The surface this binder covers on the S23 ribosomal protein from Thioalkalivibrio is built from helices and adjoining loops, and it mixes aromatic and aliphatic side chains with charged ones. The binder is an 88-residue minibinder. All structures and binding effects described here come from computation, and none has been measured in a laboratory.

Target sequence: MSGARFEDLEVWRRTRTLTASVYALTRDGALFSDQVLCRQMRRSAVSVMSNISEGYERGGNRELINFLSMAKGSAGELRSQIYIAQDAGLLDTQRAGHLRNECVEISRMLAGFIRYLQSGRYKGHKFRIQQSHL

Starting binder sequence: MLEEIEVDDEDAKVRVEVGVRDPNEPLPILFNSPPRRGRDVRRELREIIERVYRLMRRKGIERVDVTIMITDPETGKETVYEFTLRRR

Structure prediction before any mutation:
Amino acid sequence: MSGARFEDLEVWRRTRTLTASVYALTRDGALFSDQVLCRQMRRSAVSVMSNISEGYERGGNRELINFLSMAKGSAGELRSQIYIAQDAGLLDTQRAGHLRNECVEISRMLAGFIRYLQSGRYKGHKFRIQQSHL
Amino acid sequence: MLEEIEVDDEDAKVRVEVGVRDPNEPLPILFNSPPRRGRDVRRELREIIERVYRLMRRKGIERVDVTIMITDPETGKETVYEFTLRRR
Repeated sequence: MSGARFEDLEVWRRTRTLTASVYALTRDGALFSDQVLCRQMRRSAVSVMSNISEGYERGGNRELINFLSMAKGSAGELRSQIYIAQDAGLLDTQRAGHLRNECVEISRMLAGFIRYLQSGRYKGHKFRIQQSHL
Repeated sequence: MLEEIEVDDEDAKVRVEVGVRDPNEPLPILFNSPPRRGRDVRRELREIIERVYRLMRRKGIERVDVTIMITDPETGKETVYEFTLRRR
């Protein structure tokens, strides 16, 4: 039985869901008419997900931080592309807003993970709770 | 147990992150969620800890080191709790 895997990461699971949404949105409808944008959006979404996976599989703390940073950049790219789709009239305001909010949340989760991996020092107070069964 | 975790302002939103490290693995797992009101923090932590126990059972992990990080998004101040969980 193997130990922890990237599938166990909350942020990876969210990127999996986001990627599925991007593929669904670009498979047909108005957005399908702009195949260049569809390919860019798909690439960006896949890149978020893939960078998380690759960073975790490499097994080093510094490597994971670097790949999470690249994933965060790709989430920003996707968020920008969603503005393009909306402004071009290819994606309605409600769906565009929802997808951008997902990109923002994923970016915040990636930043939190990066900070956790970098941090041996915390701002504020640190407490040790005595263990018992929770 | 989680009642030892103090929440100053039950209406203010805080970010809750839970780092879980199996000492036999090179990298940790991080659980996190959208910011929550202070009044919801203990309930969310209980839910996360149950997920950690399920992970431990599924993967045969005997113990993990847990770090709970509660961050005030406006000030950036963190409150950190650390403890060890053993498989039930």

Each design is built on the best one so far, called the template, and compared with it. Edits always refer to the binder.

The variant with glutamate 50 to lysine and glutamate 78 to phenylalanine is set against the starting template, and its predicted binding is far inferior. It cannot be placed reliably on the target. In the template, helical Glu50 has no lasting contact, while Glu78, on strand 4, forms a salt bridge with target Arg115. Losing that charge pair is a plausible cause, though the edits are not separated.

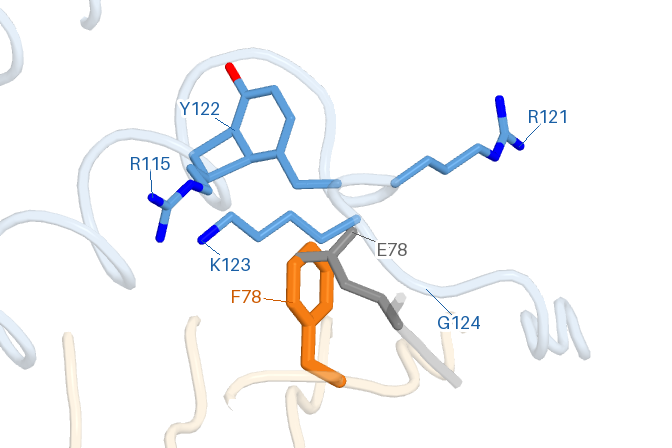
Glutamate 78 to phenylalanine near target Arg115 and Lys123, with the old side chain gray, the new one orange and target residues blue, as in all close-ups. These views use one predicted model apiece and draw its polar contacts as dashes; the description keeps to bonds found in a majority of the models.

If you make leucine 55 to phenylalanine and lysine 77 to glutamate, predicted binding goes up. On the helix, Leu55 only grazes target Asp8, whereas the larger ring rests against both Ala4 and Asp8. On strand 4, Glu77 gives up a faint contact with target Lys123. Better filling by the ring may explain the gain, but both edits pass into the new template together.

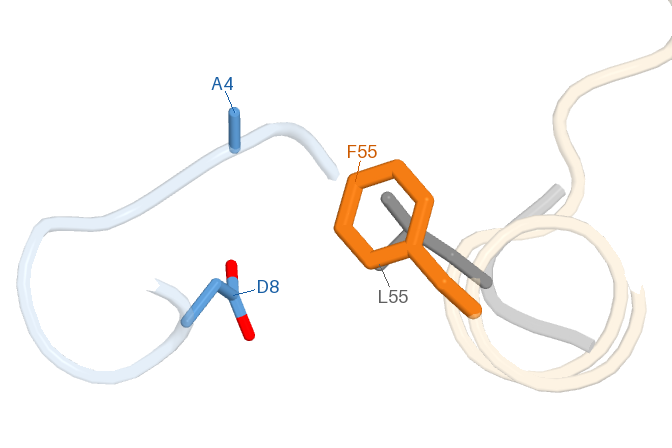
Leucine 55 to phenylalanine beside target Ala4 and Asp8.

With leucine 30 to isoleucine and glutamate 77 to glutamine, the binder is expected to grip far worse, and its placement becomes uncertain. Leu30, on strand 2, lies against target Phe113 and Tyr116, while Glu77 has no steady partner. Isoleucine branches closer to the backbone and may fit those rings poorly, although a contribution from Gln77 cannot be excluded.

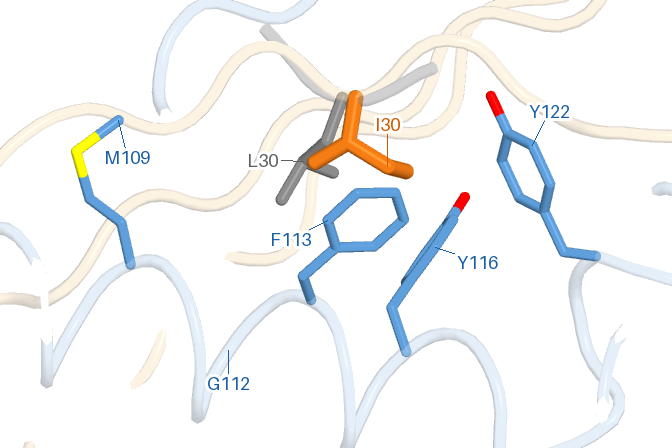
Leucine 30 to isoleucine near target Phe113 and Tyr116.

The design with proline 28 to aspartate and phenylalanine 55 to arginine is predicted to bind far more weakly than the template, with no dependable binding arrangement. The template's loop residue Pro28 nestles against target Tyr116, Leu117 and Tyr122, and its backbone hydrogen-bonds to Tyr56. Both edits put a charge where a nonpolar ring meets the target, so either could be responsible.

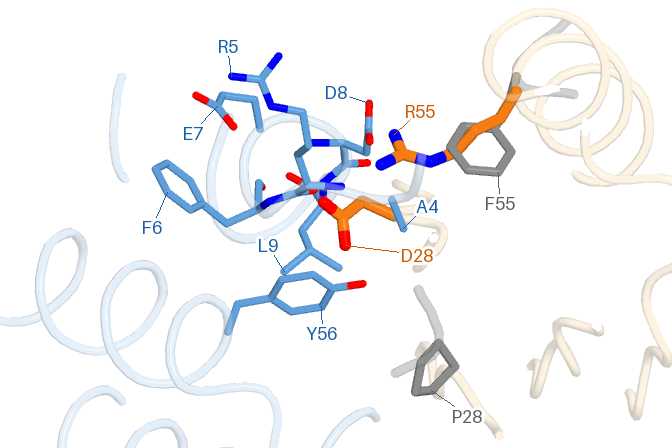
Proline 28 to aspartate and phenylalanine 55 to arginine, overlaid on the template's pose near target Tyr56, Ala4 and Asp8.

Change lysine 59 to tyrosine, and computed binding drops steeply, leaving the binder without a convincing position. From the helix, Lys59 makes a salt bridge with target Asp8 and a hydrogen bond to the backbone of Gly3. Tyrosine cannot supply the positive charge, which may matter in this template.

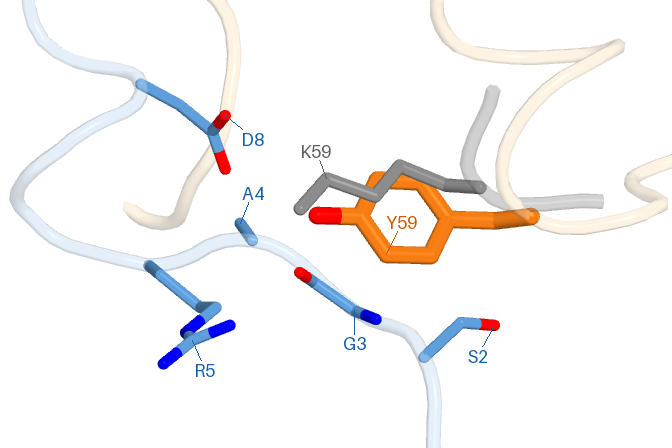
Lysine 59 to tyrosine, overlaid on the template's pose near target Gly3 and Asp8.

With proline 34 to glycine and threonine 67 to valine, the modelled grip is about the same. Position 34 only brushes target Glu105 in either form. On strand 3, Val67 keeps threonine's contact with target Tyr116 but loses Arg121. The binder shifts, trading some contacts for others, and neither edit is kept.

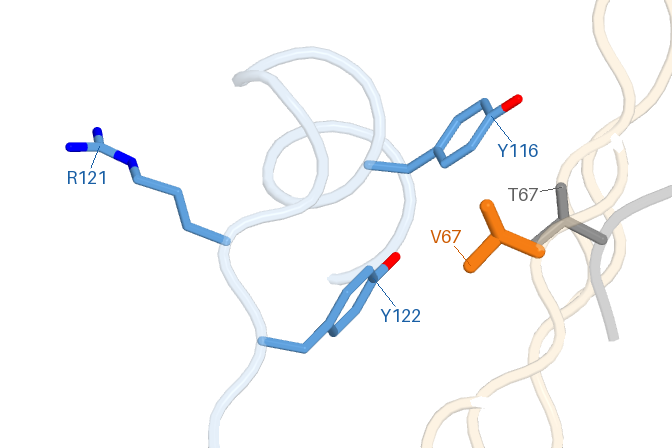
Threonine 67 to valine near target Tyr116, Arg121 and Tyr122.

Set against the template, the variant with glycine 19 to isoleucine and proline 28 to phenylalanine is far inferior in predicted binding. No reliable complex emerges. Gly19, on strand 1, sits just within reach of target Tyr116, which Pro28 also touches. Both edits add bulk around that ring, and crowding is a reasonable inference.

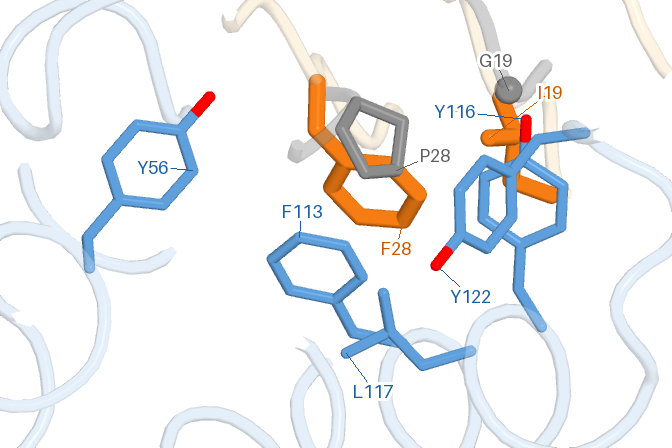
Glycine 19 to isoleucine and proline 28 to phenylalanine, overlaid on the template's pose near target Tyr56, Tyr116 and Leu117.

If you make asparagine 32 to glutamine, predicted binding rises. Asn32, on strand 2, simply leans on target Met109. Glutamine keeps that contact and hydrogen-bonds to the Met109 backbone, while its own backbone bonds to target Glu10. The extra methylene probably brings the amide within reach of its partner. This design becomes the template.

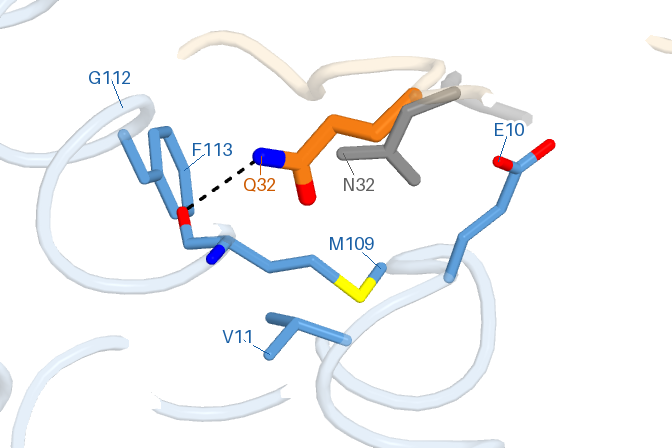
Asparagine 32 to glutamine near target Glu10 and Met109.

With leucine 27 to arginine, the binder is expected to hold the target far less well. In the loop, Leu27 lies against target Tyr56, Gly59 and Leu64. Arginine gains a hydrogen bond to the Tyr56 backbone but leaves Gly59, and the binder shifts. Binder Pro28 loses its own bond to Tyr56, and Leu30 parts from target Tyr116. The new bond seems poor compensation for unsettling these neighbors.

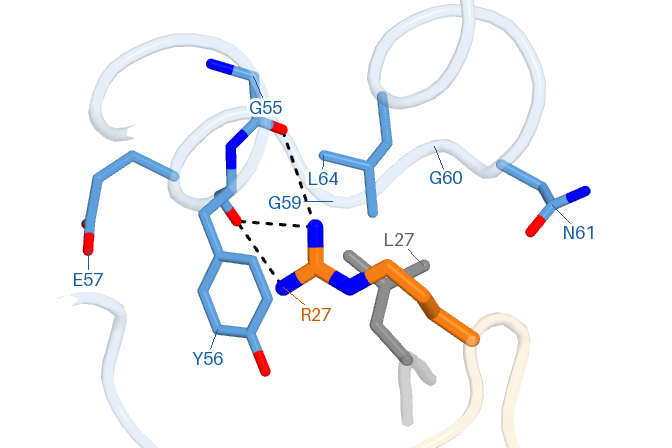
Leucine 27 to arginine near target Tyr56, Gly59 and Leu64.

The variant with glutamate 4 to aspartate and proline 28 to phenylalanine falls far below the template in predicted binding, and its position is unresolved. Glu4, in a loop, only skims target Ile129 and Gln130. Phe28 has now accompanied a large loss alongside different partner edits, which points toward the replacement of proline.

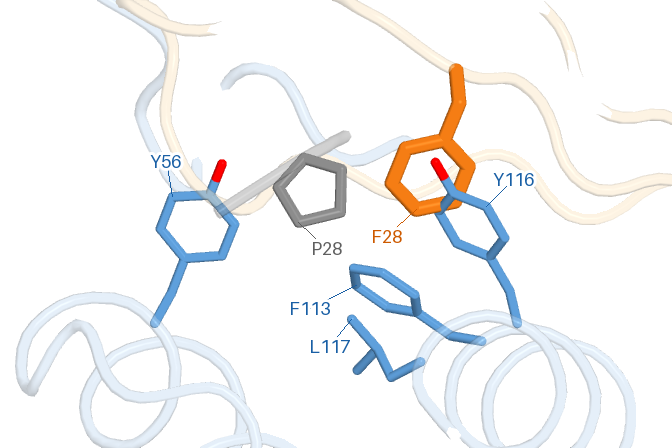
Proline 28 to phenylalanine, overlaid on the template's pose near target Tyr56, Phe113, Tyr116 and Leu117.

Make arginine 15 to tyrosine and threonine 79 to aspartate, and computed binding goes up. On strand 1, position 15 exchanges a salt bridge with target Glu105 for contact with Arg108, a side chain that an aromatic ring can lie against without charge repulsion. On strand 4, Asp79 gives up threonine's contact with target Phe127. The binder shifts, bringing its Arg21 and Pro28 against target Tyr122. The gain belongs to the pair, and both edits enter the template.

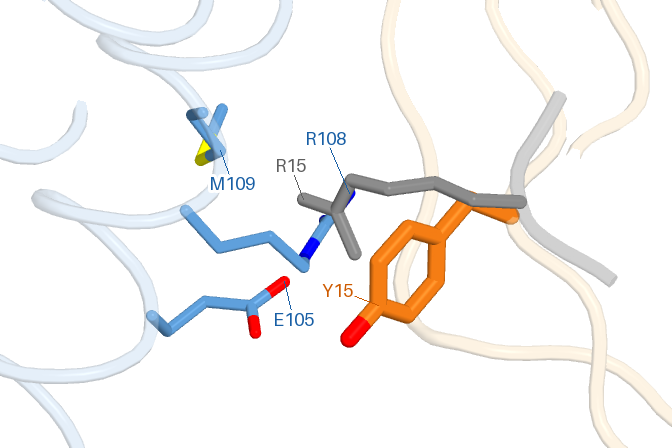
Arginine 15 to tyrosine near target Glu105, Arg108 and Met109.

With proline 26 to glutamate and serine 33 to alanine, the predicted grip is worse. On strand 2, Ala33 preserves serine's backbone hydrogen bond to target Arg108. In the loop, Glu26 still grazes target Gly59 but no longer reaches Tyr122, and binder Arg21 and Pro28 also leave that ring as the binder shifts. A loop less constrained without its proline is one possible cause.

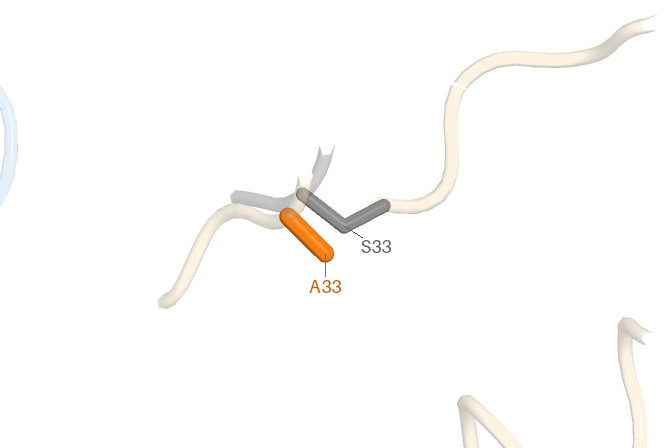
Serine 33 to alanine, with no target residue close enough to be drawn.

The design with leucine 27 to proline and phenylalanine 83 to glycine is compared with the template, and its modelled binding is inferior. Pro27 touches target Tyr56 and bonds to it through the backbone, but loses Gly59 and Leu64, and the binder slides away from Tyr122. Phe83, on strand 4, has no stable target contact, though glycine could loosen the strand. Either edit may contribute.

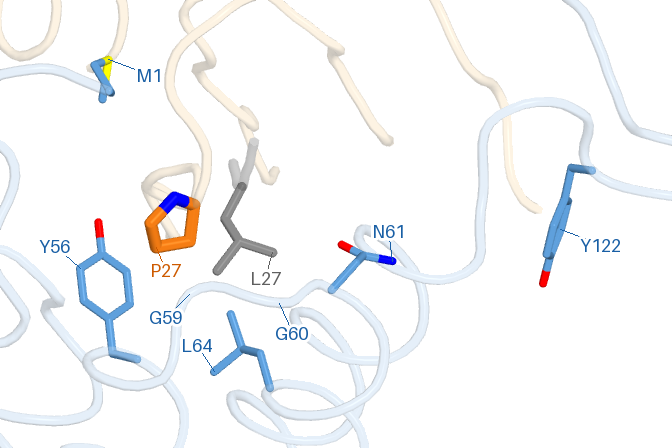
Leucine 27 to proline near target Tyr56, Gly59 and Leu64.

If you make isoleucine 29 to valine and lysine 59 to tyrosine, predicted binding stays put. On strand 2, the shorter Val29 keeps target Asp8 but loses Leu9. Tyr59 rests on target Ser2, Gly3 and Asp8, replacing the salt bridge to Asp8 with a hydrogen bond. The same tyrosine fared far worse alone in an earlier template, so its effect appears to depend on context, and the contacts do not reveal how. The template is unchanged.

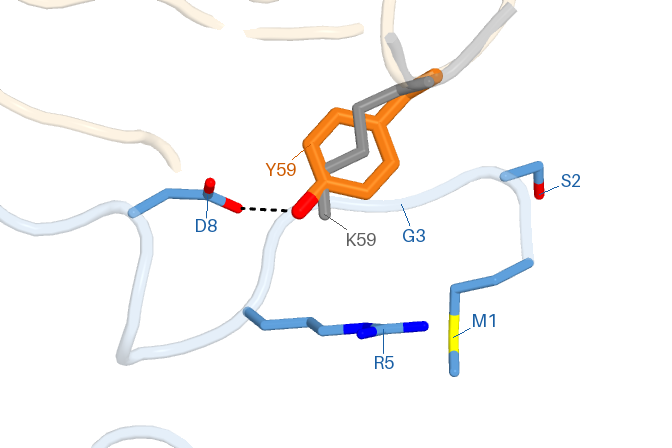
Lysine 59 to tyrosine near target Ser2, Gly3 and Asp8.

With tyrosine 15 to glutamine and lysine 59 to leucine, the binder is expected to grip worse. Gln15 still meets target Arg108, though without an aromatic face. Leu59 touches target Gly3 but can neither hydrogen-bond to its backbone through the side chain nor pair with Asp8. These lost polar contacts may explain the decline, but the edits are not tested apart.

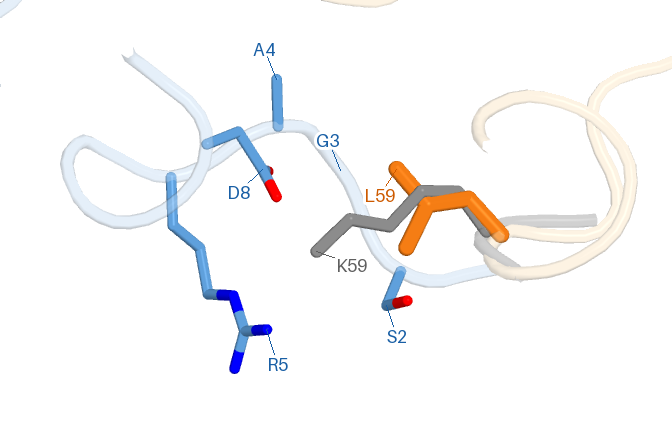
Lysine 59 to leucine near target Gly3 and Asp8.

Set against the template, the proline 26 to leucine variant has far inferior predicted binding and no trustworthy placement. Pro26 makes only glancing contact with target Gly59 and Tyr122, too little to explain so large a loss. Its ring restricts the backbone, and may hold the loop in the shape that presents binder Leu27 and Pro28.

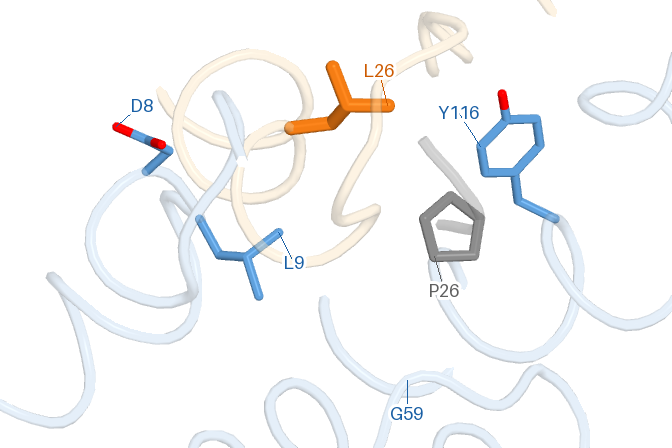
Proline 26 to leucine, overlaid on the template's pose near target Gly59 and Tyr116.

Change proline 28 to tyrosine, and predicted binding falls sharply, again without a well-defined complex. Here the replacement of Pro28 is enough by itself. Since designs with aspartate and phenylalanine fare similarly, the site among target Tyr56, Tyr116, Leu117 and Tyr122 seems to favor proline's compact, rigid, nonpolar ring.

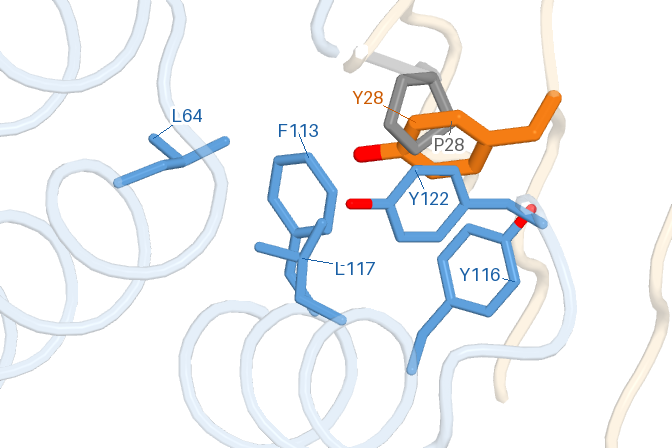
Proline 28 to tyrosine, overlaid on the template's pose near target Tyr116, Leu117 and Tyr122.

With glutamate 25 to tyrosine, the modelled grip weakens. This loop position extends its contact from target Ser2 to include Gly3, but the binder shifts, and its Arg21 and Pro28 lose target Tyr122. That loss also occurs in designs that hold level, so it is at most a partial explanation.

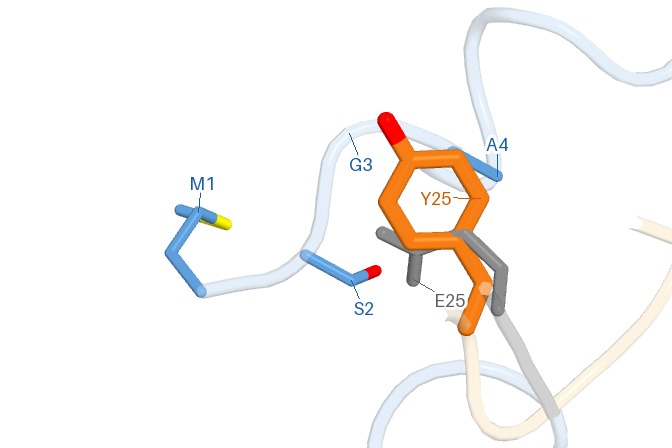
Glutamate 25 to tyrosine near target Ser2 and Gly3.

The valine 16 to isoleucine variant is indistinguishable from the template in predicted binding. Neither side chain, on strand 1, makes lasting contact with the target. Neighboring Glu17 gains contact with target Gly112 to no evident benefit, and the edit is not retained.

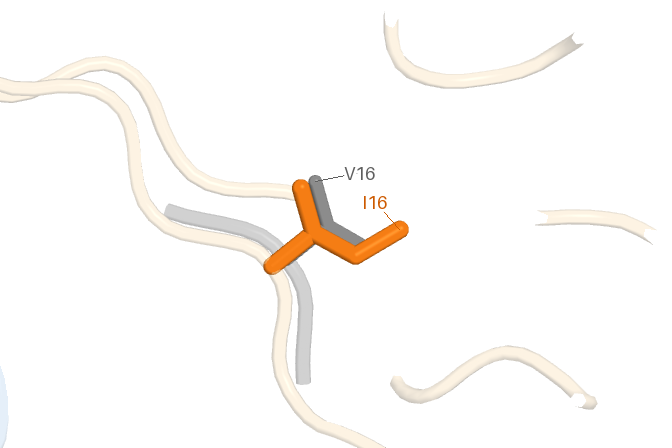
Valine 16 to isoleucine, with no target residue close enough to be drawn.

The best design overall carries arginine 15 to tyrosine, asparagine 32 to glutamine, leucine 55 to phenylalanine, lysine 77 to glutamate and threonine 79 to aspartate. It is predicted to bind far better than the starting binder, and its interface is modelled with confidence.

Final binder sequence: MLEEIEVDDEDAKVYVEVGVRDPNEPLPILFQSPPRRGRDVRRELREIIERVYRFMRRKGIERVDVTIMITDPETGEEDVYEFTLRRR

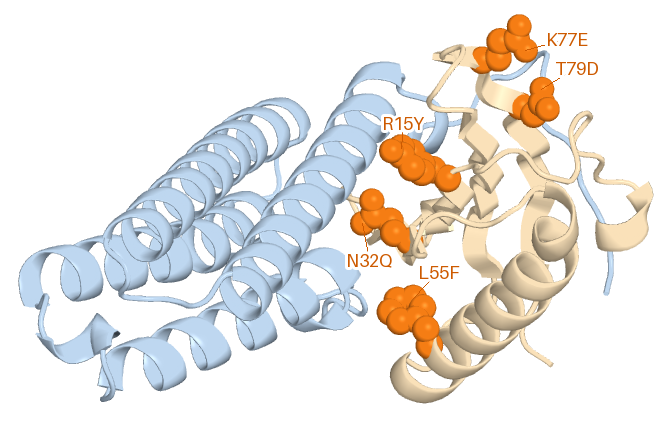
The whole final complex, with the target pale blue, the binder pale orange and the side chains that differ from the start as orange spheres.

On this target, the predictions favor a precisely shaped nonpolar center. Binder Leu27 covers target Tyr56 and Leu64, Pro28 fits against Tyr116, Leu117 and Tyr122, and Leu30 meets Phe113 and Tyr116, with Pro26 probably shaping the loop. Beside them, position 32 favors glutamine, long enough to hydrogen-bond to the backbone of target Met109. Aromatic rings at 15, against target Arg108, and at 55, against Ala4 and Asp8, belong to improved designs, though neither is tested alone.

Around that center, the favored design matches charges. Binder Glu17, Glu78 and Glu82 pair with arginines among target positions 108, 115, 121 and 128, while binder Arg51 and Lys59 pair with target Glu10 and Asp8. Lysine is the safest choice at 59, where tyrosine is tolerated in only one setting. The predictions argue most clearly against replacing Pro26 or Pro28, putting arginine at 27 or adding a bulky ring at 25, and they advise caution over altering Leu30 or removing the charge at 78.